# Shaping an antibody against a DUF4019 protein

Our target is the DUF4019 domain-containing protein from Desulfomicrobium orale: MFLFSFAHSEQKTNDMQIFTANEWLFLIDNGEYGKSWERTSAYFKEAVTEQSWILTLNGFRKPLGKVIQRRMDKMEQVDSLPGAPDGKYTVVTFSTTFEKKEAAIETLTFVLDKDKTWKAAGYFVK

We start from this antibody Fv, its heavy (HC) and light (LC) chains each numbered sequentially: VH: QVQLVQSGAEVKKPGASVKVSCKASGYNIAYKWIGWFRQAPGQGLEWIGDILPGYGRTNYNEIFKGKATMTADTSTNTAYMELSSLRSEDTAVYYCSRVGFGGYLDYWGQGTLVTVSS VL: DIQMTQRPDSLSASVGDRVTMSCKSSQSLLHKALQIELLTWYQQKPGQPPKLLIYWADTRGSGVPDRFSGSGSGTDFTFTISSLQPEDIATYYCQNWQKKRITFGQGTKVEIK

Co-folded model of the target and the binder:
């Protein structure tokens, strides 16, 4: 009874975080880099200006071209990330094929912000 | 351009204290971790601790707890590290550095030589 | 605590030689959630602060020449200078971040001979 209710609640929460990640990727995939910055946490906005973020994505993401295939591999919550403040973070990884890069791994990070919503906190591709 | 400029060399007697400053330019120290390190003559690098000034957060190497105190003044964009109860073994060059995502140290101060002698 | 051991302690090579050195950690440096290796390489010349060369085990820092590269995973990492230049005389350090602690290897000194 309690376990069934808690398990259902966890799945619903995970679905919303996955939706949030895919929504953010949609902005990045379509070159909406300024809008992607608007979705970032308060900490991220203080540490990284919108212009710096746009330049960063123009440098590493834009040359990769369009997404051919993308599959979510893993979603994991952690209490810290190296070089970031302590907090509740969600890390989402995707196996992605881009036009100009095969077998890439996209890593997105989200933090539970002051307003109790999940905000984007990082994106990189290996 | 990011730059970290440290205070000048210090000569101290055993038992004294020293406070080393690290003034940043080209970014706001409130939002980035700053690490403190030392290097004794002919030796490797040793982590003292790090501070996130705008959030009042610190991590200390256990061997420096009670000996080192890290502070910052965000209005002057300056971080500080104070060592107390100095001993001759504390003679070293002390560095500040900015911590990047993943824990790497992308910009370094020029170093501050602290000499502890009778 | 994580122990970091670099090999060799020192080496001597000629200009143009390929130089390799290793860094071994007592525990895996893989951040499982981020899927990055928390291993960094620095160059330090006498009288100067360290300079960042390679982060995340294999990513060159800004402005770092192509002759510097890093590889490895888990506990075993390698740093390579593909063609040694006179200005590469320095001590090279590996460094990790794990569990809110920063640790350096003891260094590898590179000389021209």
């Amino acid at each position: 009874m309690f376990l069934f209710s808690f398990a259902h609640s966890e799945q619903k929460t995970n679905d919303m975080q996955i939706f949030t990640a895919n929504e953010w990727l949609f902005l990045i995939d379509n070159g909406e880099y300024g809008k992607s910055w608007e979705r970032t946490s308060a900490y991220f906005k203080e540490a990284v200006t919108e212009q710096s973020w746009i330049l960063t994505l123009n440098g590493f993401r834009k040359p990769l071209g369009k997404v051919i295939q993308r599959r979510m591999d893993k979603m994991e919550q952690v209490d810290s990330l190296p070089g970031a403040p302590d907090g509740k973070y969600t890390v989402v990884t995707f196996s992605t094929t881009f036009e100009k890069k095969e077998a890439a791994i996209e890593t997105l990070t989200f933090v539970l912000d002051k307003d109790k919503t999940w905000k984007a906190a990082g994106y990189f591709v290996k | 351009q990011v730059q970290l400029v440290q205070s000048g060399a210090e000569v101290k007697k055993p038992g004294a204290s020293v406070k080393v400053s690290c003034k940043a330019s080209g970014y706001n120290i409130a939002y980035k971790w700053i690490g403190w390190f030392r290097q004794a003559p002919g030796q490797g690098l040793e982590w003292i601790g790090d501070i996130l000034p705008g959030y009042g957060r610190t991590n200390y190497n256990e061997i420096f707890k009670g000996k080192a105190t890290m502070t910052a003044d965000t209005s002057t964009n300056t971080a500080y590290m104070e060592l107390s109860s100095l001993r001759s073994e504390d003679t070293a060059v002390y560095y500040c550095s900015r911590v990047g995502f993943g824990g790497y140290l992308d910009y370094w101060g020029q170093g501050t030589l602290v000499t502890v002698s009778s | 605590d994580i122990q970091m051991t670099q090999r060799p302690d020192s080496l001597s090579a000629s200009v143009g030689d390929r130089v390799t050195m290793s860094c071994k950690s007592s525990q895996s440096l893989l951040h499982k959630a981020l899927q990055i290796e928390l291993l960094t390489w620095y160059q330090q010349k006498p009288g100067q602060p360290p300079k960042l060369l390679i982060y995340w085990a294999d990513t060159r820092g800004s402005g770092v020449p192509d002759r510097f590269s890093g590889s490895g995973s888990g506990t075993d990492f390698t740093f390579t200078i593909s063609s040694l230049q006179p200005e590469d005389i320095a001590t090279y350090y590996c460094q990790n971040w794990q569990k809110k602690r920063i640790t350096f290897g003891q260094g590898t000194k590179v000389e021209i001979k």

Every structure and binding outcome here comes from prediction, not measurement.

## The light chain and CDR-H3 around target Pro82

Our first candidate is LC p.Ile36Val + LC p.Leu38Phe, in CDR-L1, where the isoleucine rests against target Phe124 and the leucine against target Pro82. It is predicted to bind worse than the parent, our best design so far. The phenylalanine still meets target Pro82, but the shorter valine loses target Phe124. That may be the cost, though we cannot separate the swaps.

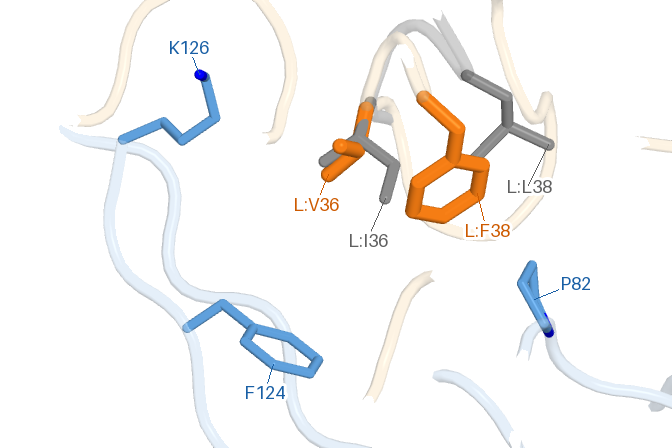
LC p.Ile36Val + LC p.Leu38Phe, with old side chains gray, new ones orange, and target Pro82, Phe124 and Lys126 blue. In every panel, a dashed line is a polar contact in that particular model; the description keeps to bonds found in a majority of the models.

Nearby, LC p.Leu34Arg replaces a leucine nestled among target Leu81, Pro82, Val91 and Phe124. Predicted binding is reduced. Arginine gains a hydrogen bond to target Thr109 but gives up target Pro82 and Phe124, while HC Phe101 shifts its contacts. This greasy patch probably suits leucine better than a charged side chain.

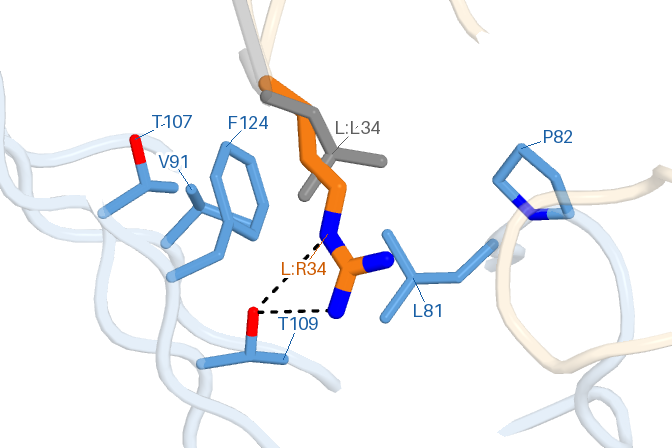
LC p.Leu34Arg among target Leu81, Pro82, Val91, Thr109 and Phe124.

What about HC p.Gly102Tyr + LC p.Leu34Ile? This changes the same leucine and a CDR-H3 glycine that shares a backbone hydrogen bond with target Pro82. The pair is predicted to diminish binding. Tyrosine keeps that bond and reaches target Leu81, Phe124 and Thr109, but isoleucine retains only target Val91, and HC Tyr31 loses its hydrogen bond to target Glu46. Leucine's shape may matter as much as its hydrophobicity.

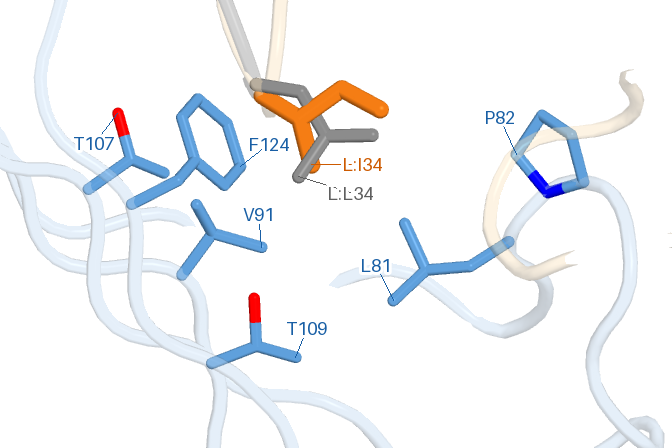
LC p.Leu34Ile beside target Leu81, Pro82, Val91 and Phe124.

With HC p.Gly103Lys, we replace the next glycine, which only brushes target Pro82 and Gly83. This candidate is predicted to bind worse. Lysine lies against target Pro82, but LC Lys100 loses its salt bridge to target Asp86, plausibly a poor exchange.

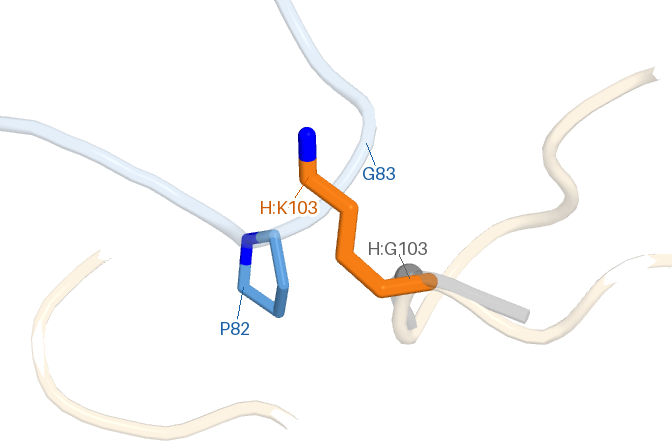
HC p.Gly103Lys next to target Pro82 and Gly83.

Back in CDR-L1, LC p.Leu30Tyr + LC p.Gln35Arg changes two residues with no lasting hold on the target. Predicted binding is improved, and this becomes the parent. The tyrosine finds no stable partner, whereas arginine forms a salt bridge with target Asp73 and lies along target Thr93 and Ile105. Its long stem and charged tip offer a likely explanation, but neither swap is tested alone, and several HC contacts also shift.

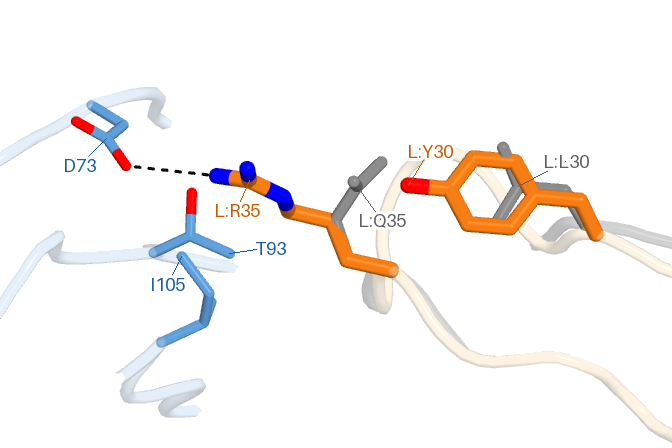
LC p.Leu30Tyr + LC p.Gln35Arg with target Asp73, Thr93 and Ile105.

## The target's helix, loop and terminal strand

Over in CDR-H1, HC p.Tyr27Trp replaces a tyrosine that does not consistently touch the target. Predicted binding is essentially unchanged, so we keep the parent. Tryptophan makes no lasting contact either, which probably explains why the larger ring adds nothing.

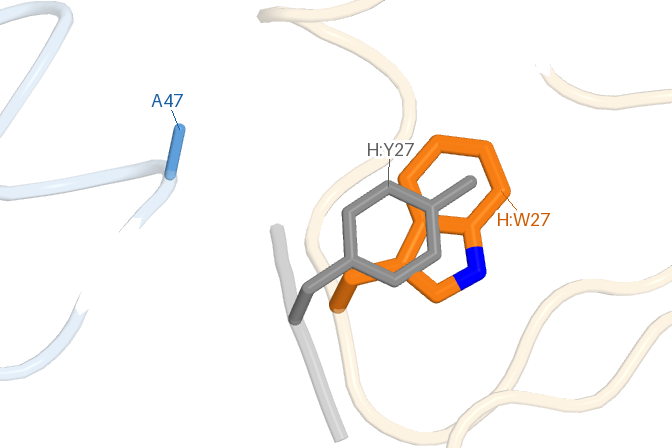
HC p.Tyr27Trp shown with target Ala47.

Now take HC p.Tyr31Phe + HC p.Leu52Asp. The tyrosine leans on Tyr43 and Glu46 in the target's helix, and the CDR-H2 leucine on target Pro85. Together, the swaps are predicted to diminish binding. Phenylalanine preserves the helix packing, but aspartate loses the proline and sits near target Asp86. We can suspect both lost hydrophobic contact and charge repulsion.

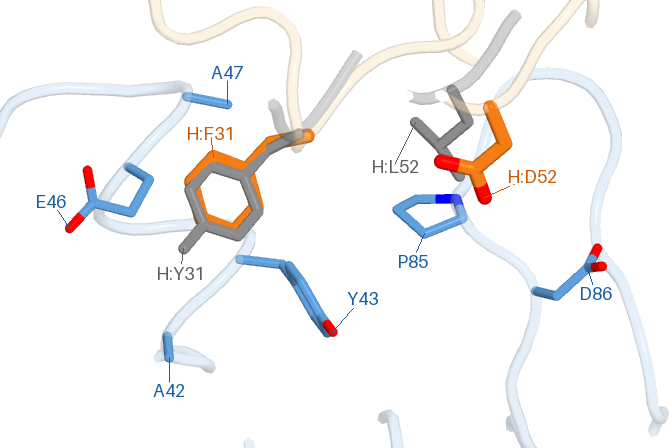
HC p.Tyr31Phe + HC p.Leu52Asp with target Tyr43, Glu46, Pro85 and Asp86.

HC p.Tyr31Phe + HC p.Gly103Ala pairs that same helix-facing swap with a change to the glycine skimming target Pro82 and Gly83. Predicted binding is about the same, and the parent stays. Phenylalanine keeps the packing, with a backbone hydrogen bond to target Tyr43, while alanine only grazes the loop. The tyrosine hydroxyl thus looks dispensable, pointing to aspartate as the previous candidate's likelier problem.

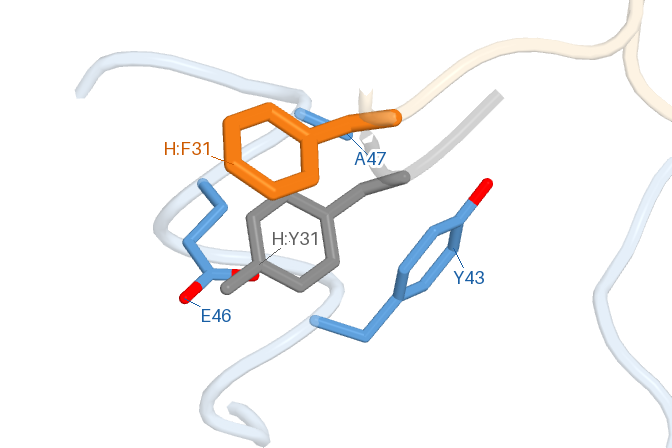
HC p.Tyr31Phe against target Tyr43, Glu46 and Ala47.

In HC p.Gly100Ser + LC p.Ile36Gln, we change another glycine at the fringe of target Pro82 and Gly83, plus the isoleucine on target Phe124. The result is predicted to bind worse. Serine adds little, and glutamine trades the aromatic ring for a hydrogen bond to target Lys126. As with valine, losing that nonpolar contact may be responsible.

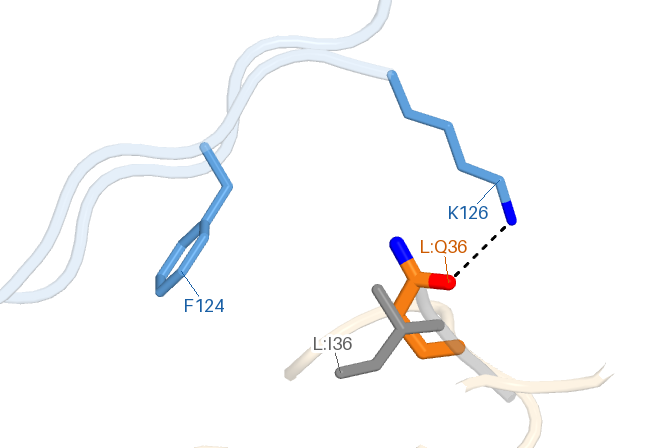
LC p.Ile36Gln near target Phe124 and Lys126.

Consider HC p.Lys32Trp, at a CDR-H1 lysine that scarcely reaches target Tyr43 and Ala47. This swap is predicted to boost binding, and we carry it forward. Tryptophan presses against target Ala47 and hydrogen-bonds to its backbone. HC Tyr31 also regains target Ala47, and HC Tyr55 regains target Tyr43. The indole, offering both a broad surface and a hydrogen-bond donor, seems to settle the antibody against the helix.

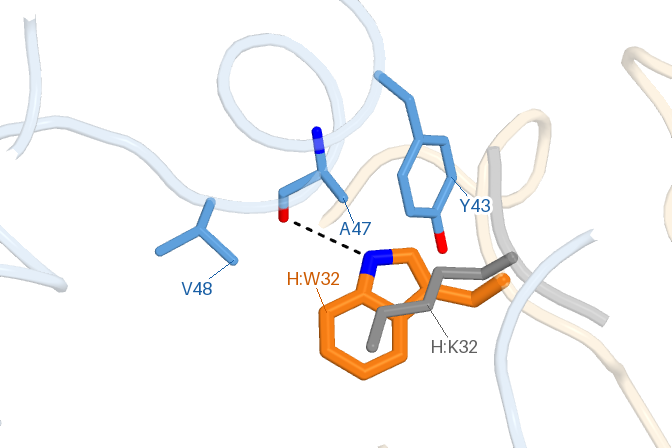
HC p.Lys32Trp beside target Tyr43, Ala47 and Val48.

## CDR-H2, CDR-L2 and their neighbours

Next comes HC p.Arg57Glu + LC p.Thr59Asp. The CDR-H2 arginine has a salt bridge to target Asp86, while the CDR-L2 threonine just brushes target Lys126. The candidate is predicted to bind better and becomes the parent. Aspartate now forms a salt bridge with target Lys126. Glutamate rests against target Asp86 and hydrogen-bonds to its backbone despite their like charges, and HC Trp33 adds packing with target Ala84. The new bridge may outweigh the repulsion, but we can credit only the pair.

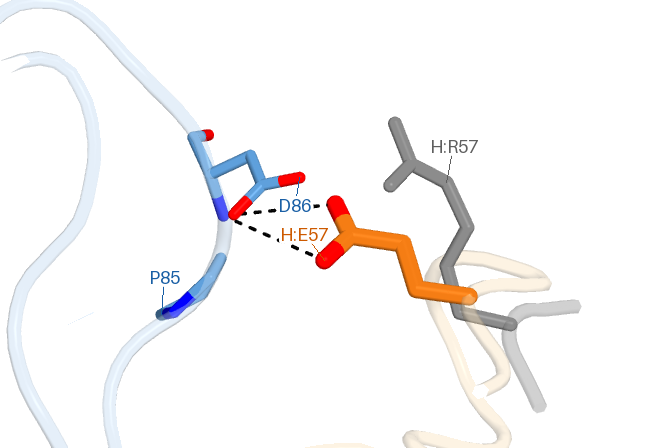
HC p.Arg57Glu beside target Pro85 and Asp86.

HC p.Tyr55Phe + LC p.Leu34Val alters a tyrosine spanning target Tyr43 and Pro85, along with our leucine in the hydrophobic patch. Predicted binding is reduced. Phenylalanine keeps both partners. Valine touches target Val91 and Thr107 but lets go of target Leu81, Pro82 and Phe124. All three replacements for this leucine lose those last two contacts, suggesting a shared cause.

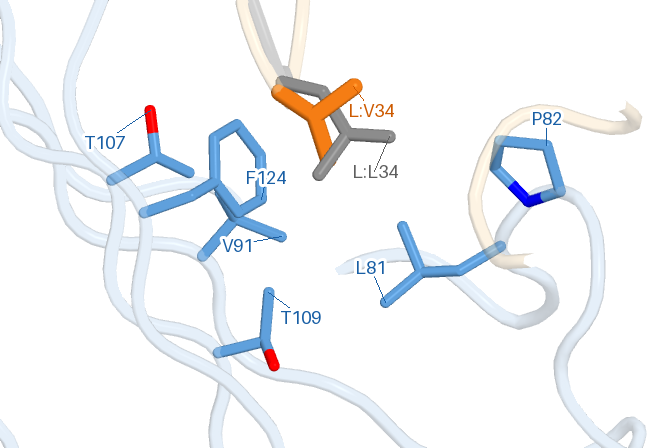
LC p.Leu34Val among target Leu81, Pro82, Val91, Thr107 and Phe124.

With HC p.Tyr31Ser + HC p.Tyr55Leu, we change two tyrosines that together cover target Tyr43, Glu46, Ala47 and Pro85. This candidate is predicted to bind far worse. Serine still touches the helix and hydrogen-bonds to target Glu46, but its backbone bond to target Tyr43 is gone, and leucine misses target Pro85. Hydrogen bonds from HC Glu57 to target Asp86 and LC Leu34 to target Thr107 also disappear. Perhaps the rings help seat the wider interface.

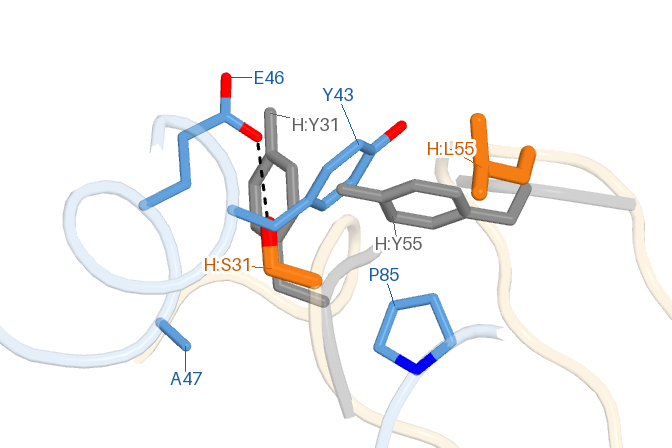
HC p.Tyr31Ser + HC p.Tyr55Leu with target Tyr43, Glu46, Ala47 and Pro85.

HC p.Glu57Asn + LC p.Trp56Phe replaces the glutamate against target Asp86 and a CDR-L2 tryptophan that covers target Phe124 and bonds through its backbone to target Lys126. The swaps are predicted to diminish binding, so the parent stands. Phenylalanine retains both interactions, while asparagine holds no stable contact. Losing the hold on target Asp86 may cost more than relieving repulsion gains, though the smaller ring could also contribute.

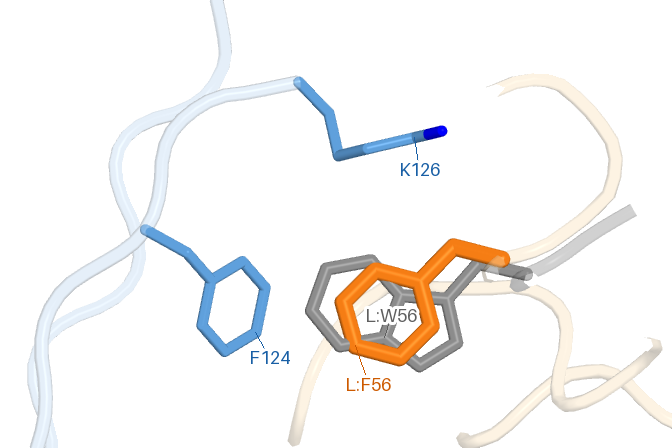
LC p.Trp56Phe next to target Phe124 and Lys126.

## The whole interface

Our best design carries HC p.Lys32Trp + HC p.Arg57Glu + LC p.Leu30Tyr + LC p.Gln35Arg + LC p.Thr59Asp and is predicted to bind far better than the start, with a confidently modelled interface.

Here is its sequence: VH: QVQLVQSGAEVKKPGASVKVSCKASGYNIAYWWIGWFRQAPGQGLEWIGDILPGYGETNYNEIFKGKATMTADTSTNTAYMELSSLRSEDTAVYYCSRVGFGGYLDYWGQGTLVTVSS VL: DIQMTQRPDSLSASVGDRVTMSCKSSQSLYHKALRIELLTWYQQKPGQPPKLLIYWADDRGSGVPDRFSGSGSGTDFTFTISSLQPEDIATYYCQNWQKKRITFGQGTKVEIK

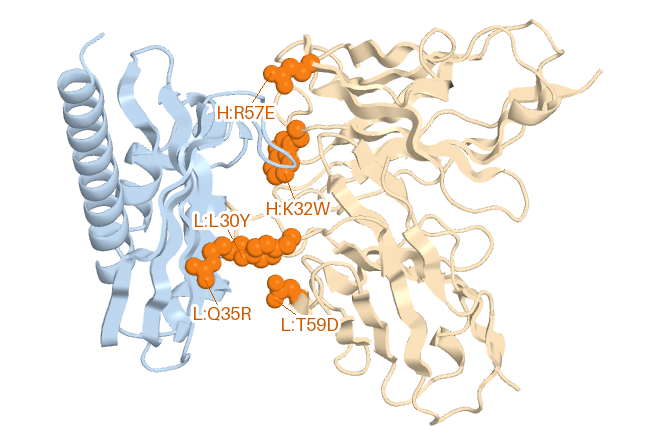
The final complex, with the target pale blue, the binder pale orange and changed side chains as orange spheres.

So what does this target want? Around target Pro82 and Phe124, the predictions favor well-fitted hydrophobic residues, notably LC Leu34 and LC Ile36, with small residues at HC positions 100, 102 and 103. Along the target's helix they favor aromatics at HC positions 31, 32 and 55, and against target Pro85, HC Leu52. They also favor designs with LC Arg35 facing target Asp73, LC Asp59 facing target Lys126 and HC Glu57 reaching target Asp86's backbone, though each arrives in a paired swap.

The predictions discourage trading nonpolar packing for a lone hydrogen bond, putting an acid at HC position 52, or removing the rings of HC Tyr31 and HC Tyr55 together.